The chemical problem at this site is to cover a nonpolar, largely helical patch while accommodating the lysines and acidic residues around it. The target is a multi-sensor hybrid histidine kinase from Spirosomataceae, possibly a single domain of it, and the binder is a 78-residue minibinder. All structures and binding outcomes here are computed predictions, not measurements.

Target sequence: MSSTNEPSSGNSVWVVDDNKEAAFTLSMLLKIKGYQVSTYYSGQDALEAAERQQPDAVVLDLGMPGIDGYDTCRLLRQRPRGADVLVIALSGYGKEEDIRQSFESGFNAHLVKPVDLVRLIELLENSAPAN

Starting binder: MSEFEIKELNEEELKKEVEKARKEGRNVLVVIYKDGDDKRHPFGGAKFPKERLRKVAENIRQQLSEIIDEFEVIVFLN

In silico complex, binder last:
């Protein structure tokens, strides 16, 4: 018998965070949960990768130097089929302005660090981009 | 091993990677858990100062406890 693998946000996930320890930690946890994870340490690196491939979901830190998470999300959304990607914001603080700005930039969800892994997995499983 | 490397290794490969890290003076983090009835999926670690790797290990332990019943997070400091 085979398990049904529905094509949702749950299989290919990018972790984008300039904090290498945080990126490693989250990538490891998602990999253990069975996701195919690619890790980028800057918005620039993620955007360059997006020229060649598109993930099902991106977990994206907002406070990156250079191209920050808000601009990274805006640019991802501008790509062909960019609206199909589930983009989840990670922030250090849950200020209302940060949350509002994340949704205005095109994020689907906003999580405050330290990341609640159960909540993140729920988002990846339940908030799949349109069929 | 590069700065961050995540691998799935069997026990023999894990022993070799840990010994290699010891000889090279690298610190590594290994996560061991069951997938189904058997099978451990050890991961290789990172080349970081020990206090940073310990913090990573603590965060992983905390978060894995939310989703996996049985696991170990082991840090080899060299």
């Amino acid at each position: 018998m085979s398990s049904t693998n529905e094509p949702s946000s749950g299989n290919s996930v990018w972790v984008v965070d300039d904090n290498k320890e945080a990126a490693f930690t989250l990538s490891m946890l998602l990999k253990i949960k069975g996701y195919q994870v690619s890790t980028y340490y800057s918005g620039q690196d993620a955007l360059e990768a997006a020229e060649r491939q598109q993930p099902d979901a991106v977990v994206l830190d907002l406070g990156m130097p250079g191209i920050d998470g808000y601009d990274t999300c805006r640019l991802l959304r501008q790509r062909p089929r960019g609206a199909d990607v589930l983009v989840i914001a990670l922030s250090g603080y849950g200020k209302e302005e940060d949350i509002r700005q994340s949704f205005e930039s095109g994020f689907n969800a906003h999580l405050v660090k330290p990341v609640d892994l159960v909540r993140l997995i729920e988002l990846l499983e339940n908030s799949a981009p349109a069929n | 091993m590069s700065e961050f490397e995540i691998k799935e290794l069997n026990e023999e490969e894990l022993k070799k990677e840990v010994e290699k890290a010891r000889k090279e003076g690298r610190n590594v983090l290994v996560v061991i858990y069951k997938d189904g009835d058997d099978k451990r999926h050890p991961f290789g670690g990172a080349k970081f100062p020990k206090e940073r790797l310990r913090k990573v290990a603590e965060n992983i332990r905390q978060q894995l406890s939310e989703i996996i019943d049985e696991f170990e997070v082991i840090v080899f400091l060299n």

Each variant is made from, and compared with, the incumbent, the best design so far.

Variant 1 combines Ile6Lys and Leu64Val. Binder Ile6, in a loop, lies against target Phe24, Ser27, Met28 and Lys31, while Leu64, in binder helix 2, meets target Leu29 and Ile32. The pair is predicted to leave the binder less tightly bound. No reliable complex emerges, perhaps because both mutations reduce nonpolar coverage.

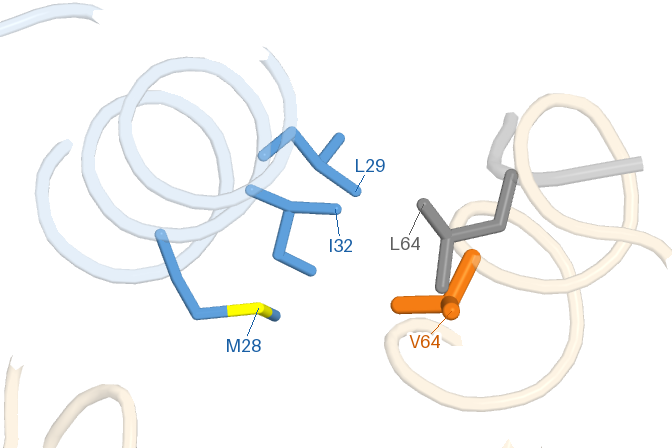
Leu64Val, with the old side chain gray, the new one orange, and target Met28, Leu29 and Ile32 blue. These views use one predicted model apiece and draw its polar contacts as dashes; the discussion ignores those that don't recur across predictions.

Variant 2 carries Glu5Val and Ile67Asp. Binder loop residue Glu5 grazes target Phe24, and Ile67 in helix 2 rests on target Lys33, Leu117 and Ile121. The result is a far looser predicted binder than the incumbent. Its placement is uncertain; burying a carboxylate among aliphatic side chains may be costly.

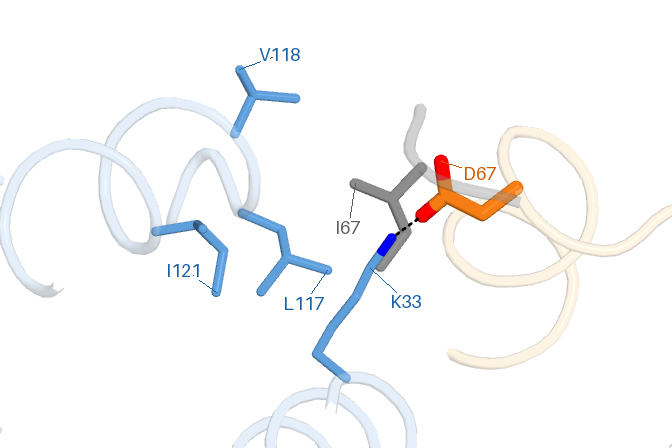
Ile67Asp beside target Lys33, Leu117, Val118 and Ile121.

Variant 3 pairs Phe4Val with Val31Trp. The binder's loop residue Phe4 contacts target Lys20 and Phe24, and Val31 in strand 1 contacts target Ile32. The computed verdict is that binding worsens greatly. No dependable geometry results, so lost aromatic surface and crowding at the strand both remain possible causes.

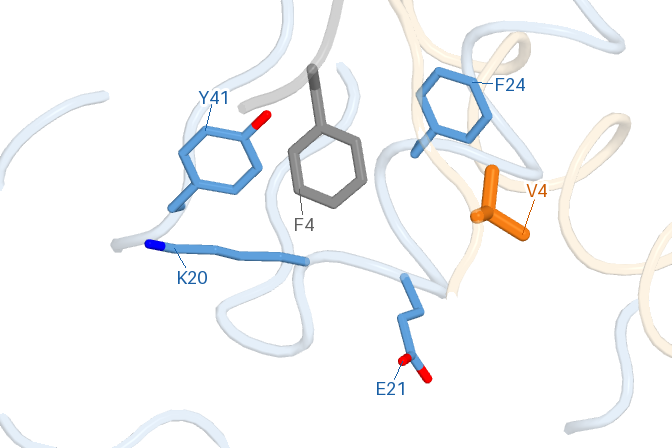
Phe4Val overlaid on the earlier pose, with target Lys20, Glu21, Phe24 and Tyr41.

Variant 4 introduces Glu3Trp and Val31Lys, replacing a loop residue salt-bridged to target Lys20 and the valine against target Ile32. The predicted effect is strongly unfavorable. The binder cannot be placed reliably, plausibly because an ion pair is removed and a charge faces nonpolar surface.

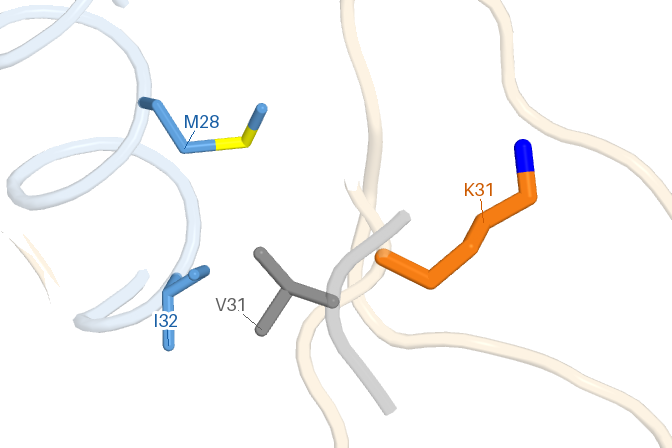
Val31Lys overlaid on the earlier pose, with target Met28 and Ile32.

Variant 5 carries His41Trp and Asn59Thr. Binder loop residue His41 has no consistent partner on the target, and Asn59 in helix 2 brushes target Thr25. After these mutations, the binder is expected to hold on more tightly, and it becomes the incumbent. Thr59 sits against target Thr25, possibly helped by its methyl group, while Trp41 finds no lasting contact; their contributions are not separated. Elsewhere, binder Tyr33 gains a hydrogen bond to the backbone of target Ile32, and binder Pro42 meets the same residue.

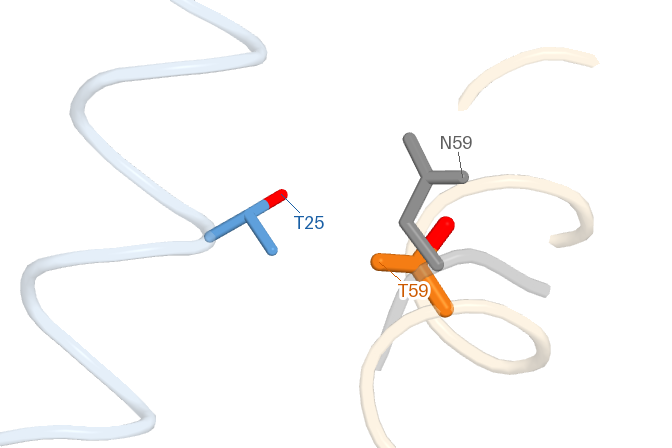
Asn59Thr beside target Thr25.

Variant 6 combines Glu8Tyr and Val31Leu. Binder loop residue Glu8 skims target Lys31, and Val31 still meets target Ile32. These mutations probably leave the binder far less tightly bound, as modelled. No clear pose results; leucine may fit poorly where the shorter valine sits.

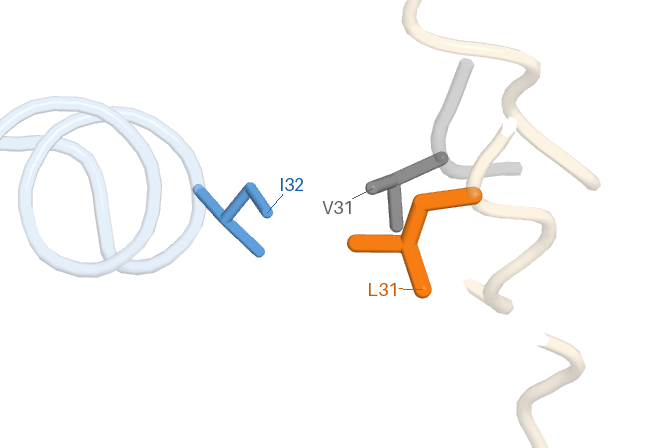
Val31Leu beside target Ile32.

Variant 7 pairs Phe4Glu with Val31Tyr. Binder Phe4 now lies against target Phe24, Ser27 and Tyr41, and Val31 against target Ile32. This is a much looser predicted binder than the incumbent. The complex is poorly defined, perhaps because glutamate cannot replace aromatic packing and tyrosine needs more room.

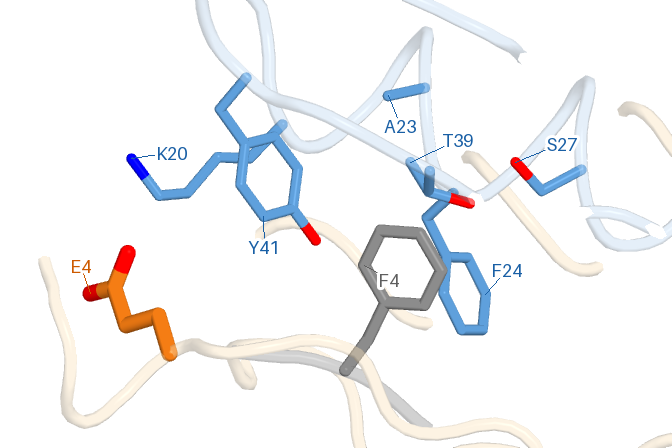
Phe4Glu overlaid on the earlier pose, with target Lys20, Phe24, Ser27 and Tyr41 among its neighbors.

Variant 8 introduces Arg52Ser and Lys55Arg in helix 2. Binder Arg52 forms a salt bridge with target Glu21, which Lys55 scarcely reaches. The computed verdict is improved binding, and both mutations are carried forward. Arg55 takes over the salt bridge, while Ser52 touches and hydrogen-bonds to the same glutamate. Two complementary partners may satisfy this carboxylate better than one.

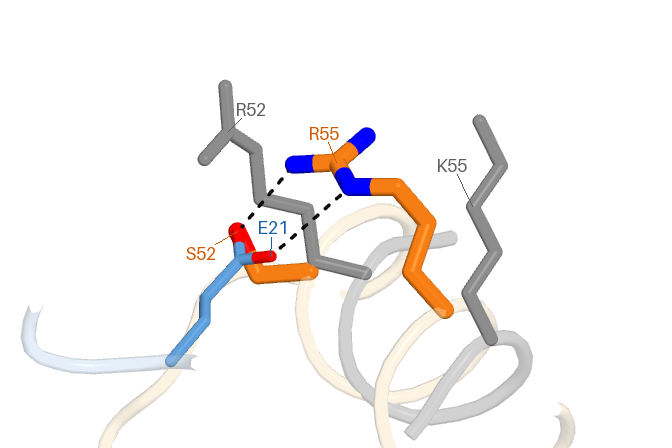
Arg52Ser and Lys55Arg beside target Glu21.

Variant 9 carries Phe43Trp and Leu64Phe. Binder Phe43 in strand 3 now only grazes target Met28, while Leu64 meets target Leu29 and Ile32. The predicted effect is strongly unfavorable, with no trustworthy pose. Together with variant 1, this suggests that position 64 suits leucine's size, although neither variant changes it alone.

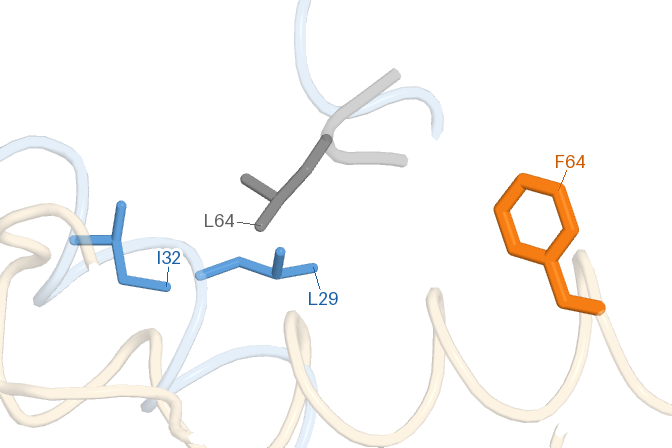
Leu64Phe overlaid on the earlier pose, with target Leu29 and Ile32.

Variant 10 combines Val31Leu and Arg55Val, altering the contact with target Ile32 and the salt bridge to target Glu21. Afterward, the binder is expected to hold on far more loosely. Its position is unresolved. Valine cannot form the ion pair, but leucine at 31, shared with variant 6, may also contribute.

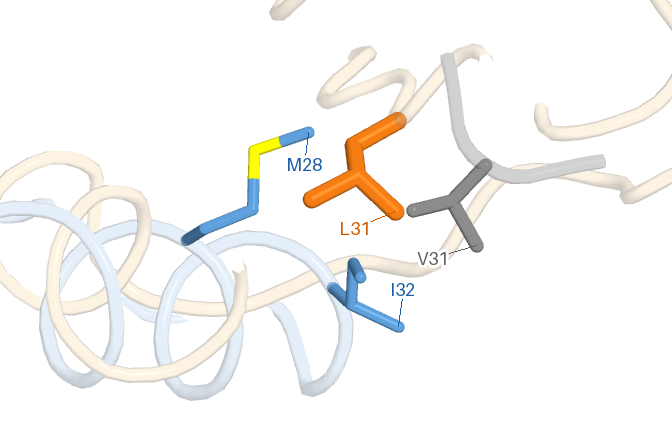
Val31Leu overlaid on the earlier pose, with target Met28 and Ile32.

Variant 11 introduces Val31Ile and Tyr33Phe in strand 1. Both original residues touch target Ile32, and the tyrosine hydrogen-bonds to its backbone. The pair is predicted to leave the binder less tightly bound. Ile31 contacts target Met28 instead, Phe33 keeps the packing without the hydrogen bond, and binder Pro42 loses target Ile32. The missing hydroxyl or the shifted packing could be responsible.

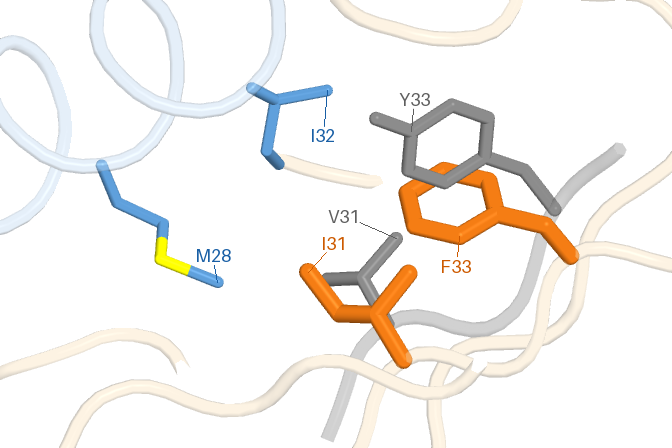
Val31Ile and Tyr33Phe beside target Met28 and Ile32.

Variant 12 pairs Pro42Asn with Val56Leu. Binder Pro42 in strand 3 meets target Ile32, and Val56 in helix 2 meets target Glu21, Phe24 and Thr25. The result is predicted to bind about as tightly as the incumbent, which is retained. Asn42 touches target Met28, and Leu56 keeps target Glu21 and Phe24. Binder Ile6 gains a backbone hydrogen bond to target Lys31 while binder Tyr33 loses its hydrogen bond, so gains and losses may cancel.

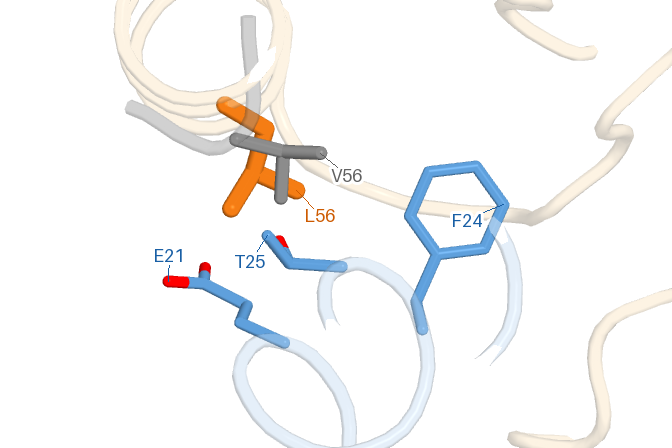
Val56Leu beside target Glu21, Phe24 and Thr25.

Variant 13 carries Val31Met and Glu66Ile. Binder Val31 adjoins target Ile32, and Glu66 in helix 2 brushes target Val118. The computed verdict is much worse binding. No reliable complex is obtained; flexible methionine may substitute poorly for compact valine.

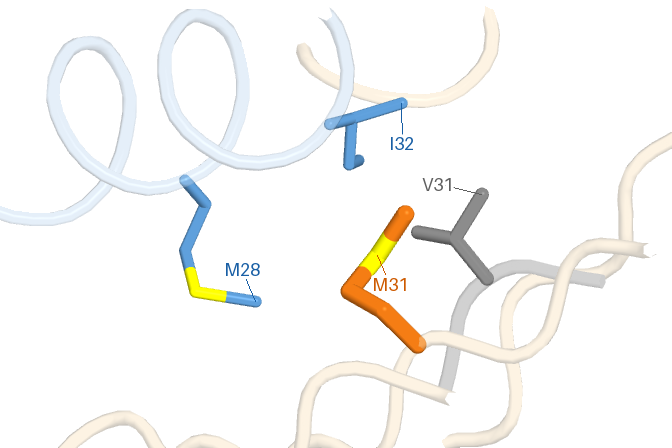
Val31Met beside target Met28 and Ile32.

Variant 14 combines Glu5Asp and Leu29His. Binder Glu5 lightly touches target Phe24, as binder Leu29 in strand 1 does target Met28. The predicted effect is strongly unfavorable, and the pose is uncertain. Such marginal contacts do not explain the loss.

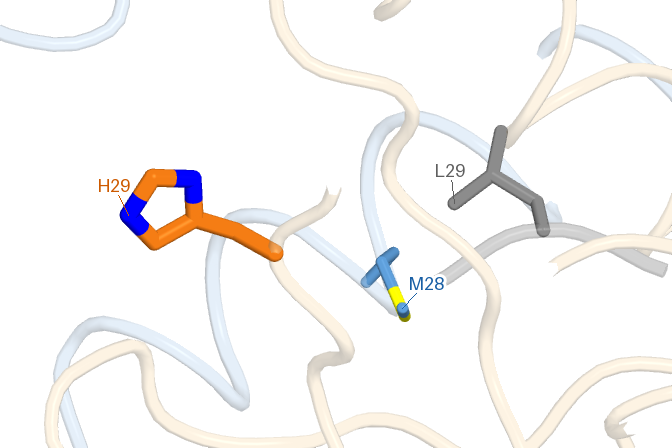
Binder Leu29His overlaid on the earlier pose, with target Met28.

Variant 15 introduces Ser2Lys and Phe48Tyr, both in loops. Binder Ser2 grazes target Lys20, and Phe48 rests on target Lys20 and Phe24. After these mutations, the binder is expected to hold on more loosely. Lys2 makes no persistent contact, while Tyr48 hydrogen-bonds to the backbone of target Lys20 and touches target Glu21. Binder Ser52 loses its hydrogen bond to that glutamate, which may outweigh the gain.

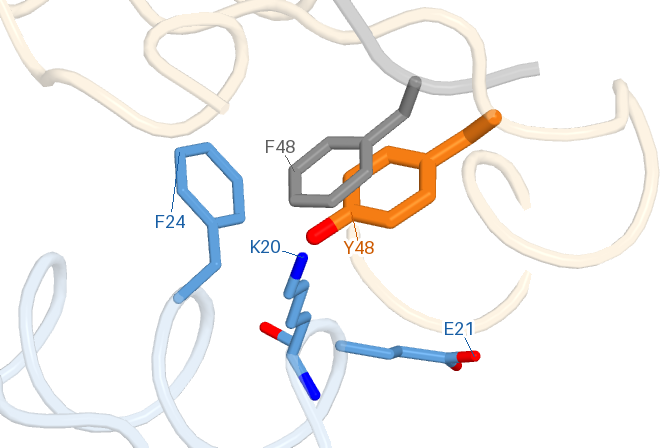
Phe48Tyr beside target Lys20, Glu21 and Phe24.

Variant 16 pairs Val31Phe with Tyr33Asp, replacing both strand 1 partners of target Ile32. In the prediction, the pair leaves the binder less tightly bound. Phe31 still reaches that isoleucine, but Asp33 and Pro42 do not, and binder Ile6 loses target Phe24 and Ser27. A larger residue can thus be accommodated at 31, possibly at the expense of nearby packing.

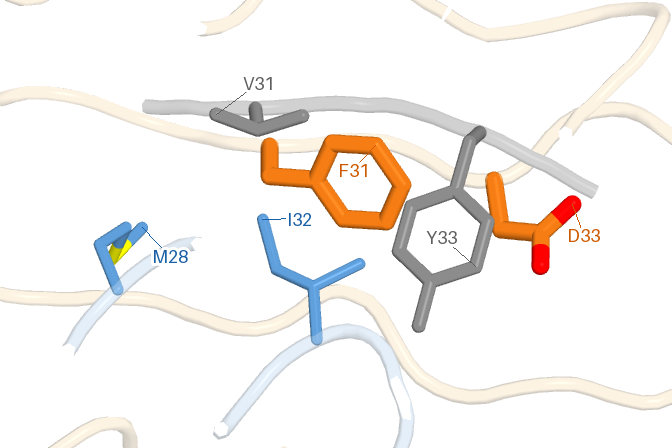
Val31Phe and Tyr33Asp beside target Met28 and Ile32.

Variant 17 carries Ser2Asn and Pro49Ser. Binder Ser2 skims target Lys20, and loop residue Pro49 has no regular target contact. The result is a far tighter predicted binder and becomes the incumbent. Asn2 only brushes target Tyr41, and Ser49 remains unengaged. Binder Val31 and Pro42 gain target Met28, while binder Phe4 loses target Phe24. Direct contacts at the mutated sites do not explain the gain; altered loops may reseat the binder.

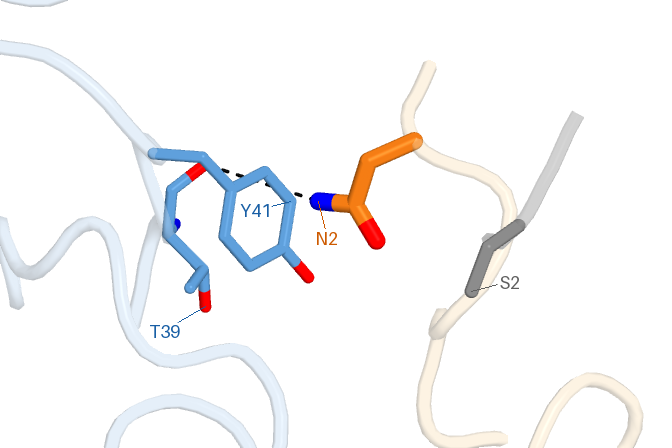
Ser2Asn, with the old binder overlaid on the new pose, beside target Thr39 and Tyr41.

Variant 18 combines Asn2Ser and Gly45Arg. Binder Asn2 grazes target Tyr41, and loop residue Gly45 grazes target Phe24. The computed verdict is much worse binding. Ser2 makes a backbone hydrogen bond to target Lys20, Arg45 hardly reaches target Phe24, and binder Phe4 shifts from target Lys20 to Ala23, Phe24 and Ser27. These contacts offer no clear explanation; losing either the asparagine or glycine's backbone freedom may matter.

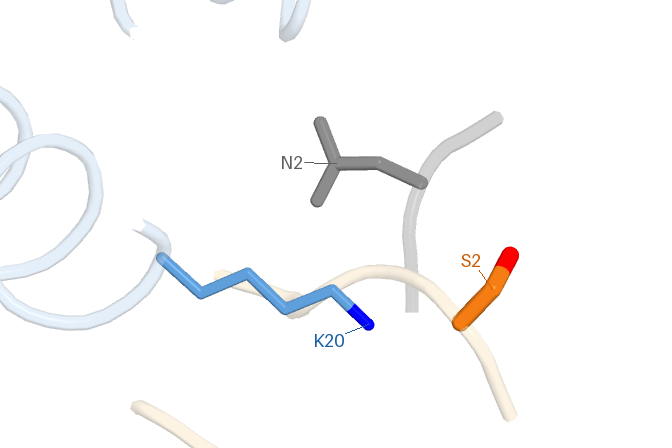
Asn2Ser, with the old binder overlaid on the new pose, beside target Lys20.

The best design overall is variant 17, which carries Ser2Asn, His41Trp, Pro49Ser, Arg52Ser, Lys55Arg and Asn59Thr. It is predicted to bind far better than the start, with a confidently modelled interface.

Final binder: MNEFEIKELNEEELKKEVEKARKEGRNVLVVIYKDGDDKRWPFGGAKFSKESLRRVAETIRQQLSEIIDEFEVIVFLN

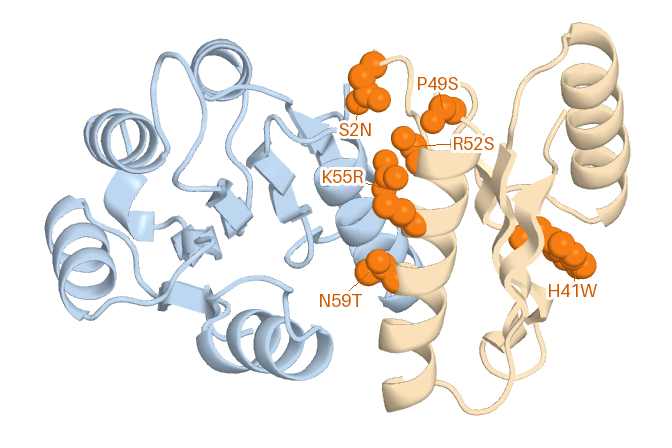
The final complex, with the target pale blue, the binder pale orange, and side chains that differ from the start as orange spheres.

The predictions favor nonpolar coverage of target Phe24, Met28, Leu29 and Ile32 by binder Ile6, Val31, Tyr33, Pro42, Val56, Ile60 and Leu64, with Ile67 extending to target Lys33 and Leu117. Phenylalanines at binder positions 4 and 48 lie against target Lys20. Polar partners complete the interface: Ser52 and Arg55 for target Glu21, Thr59 for target Thr25, and Gln63 for the backbone of target Val115 and Leu117. Binder Asn2 and Ser49 are favored together despite little direct contact.

The predictions disfavor charges at binder positions 4, 6, 33 and 67, resizing Leu64, and replacing Val31, where every variant tried fares worse. Because the mutations come in pairs, these preferences for individual positions remain inferences.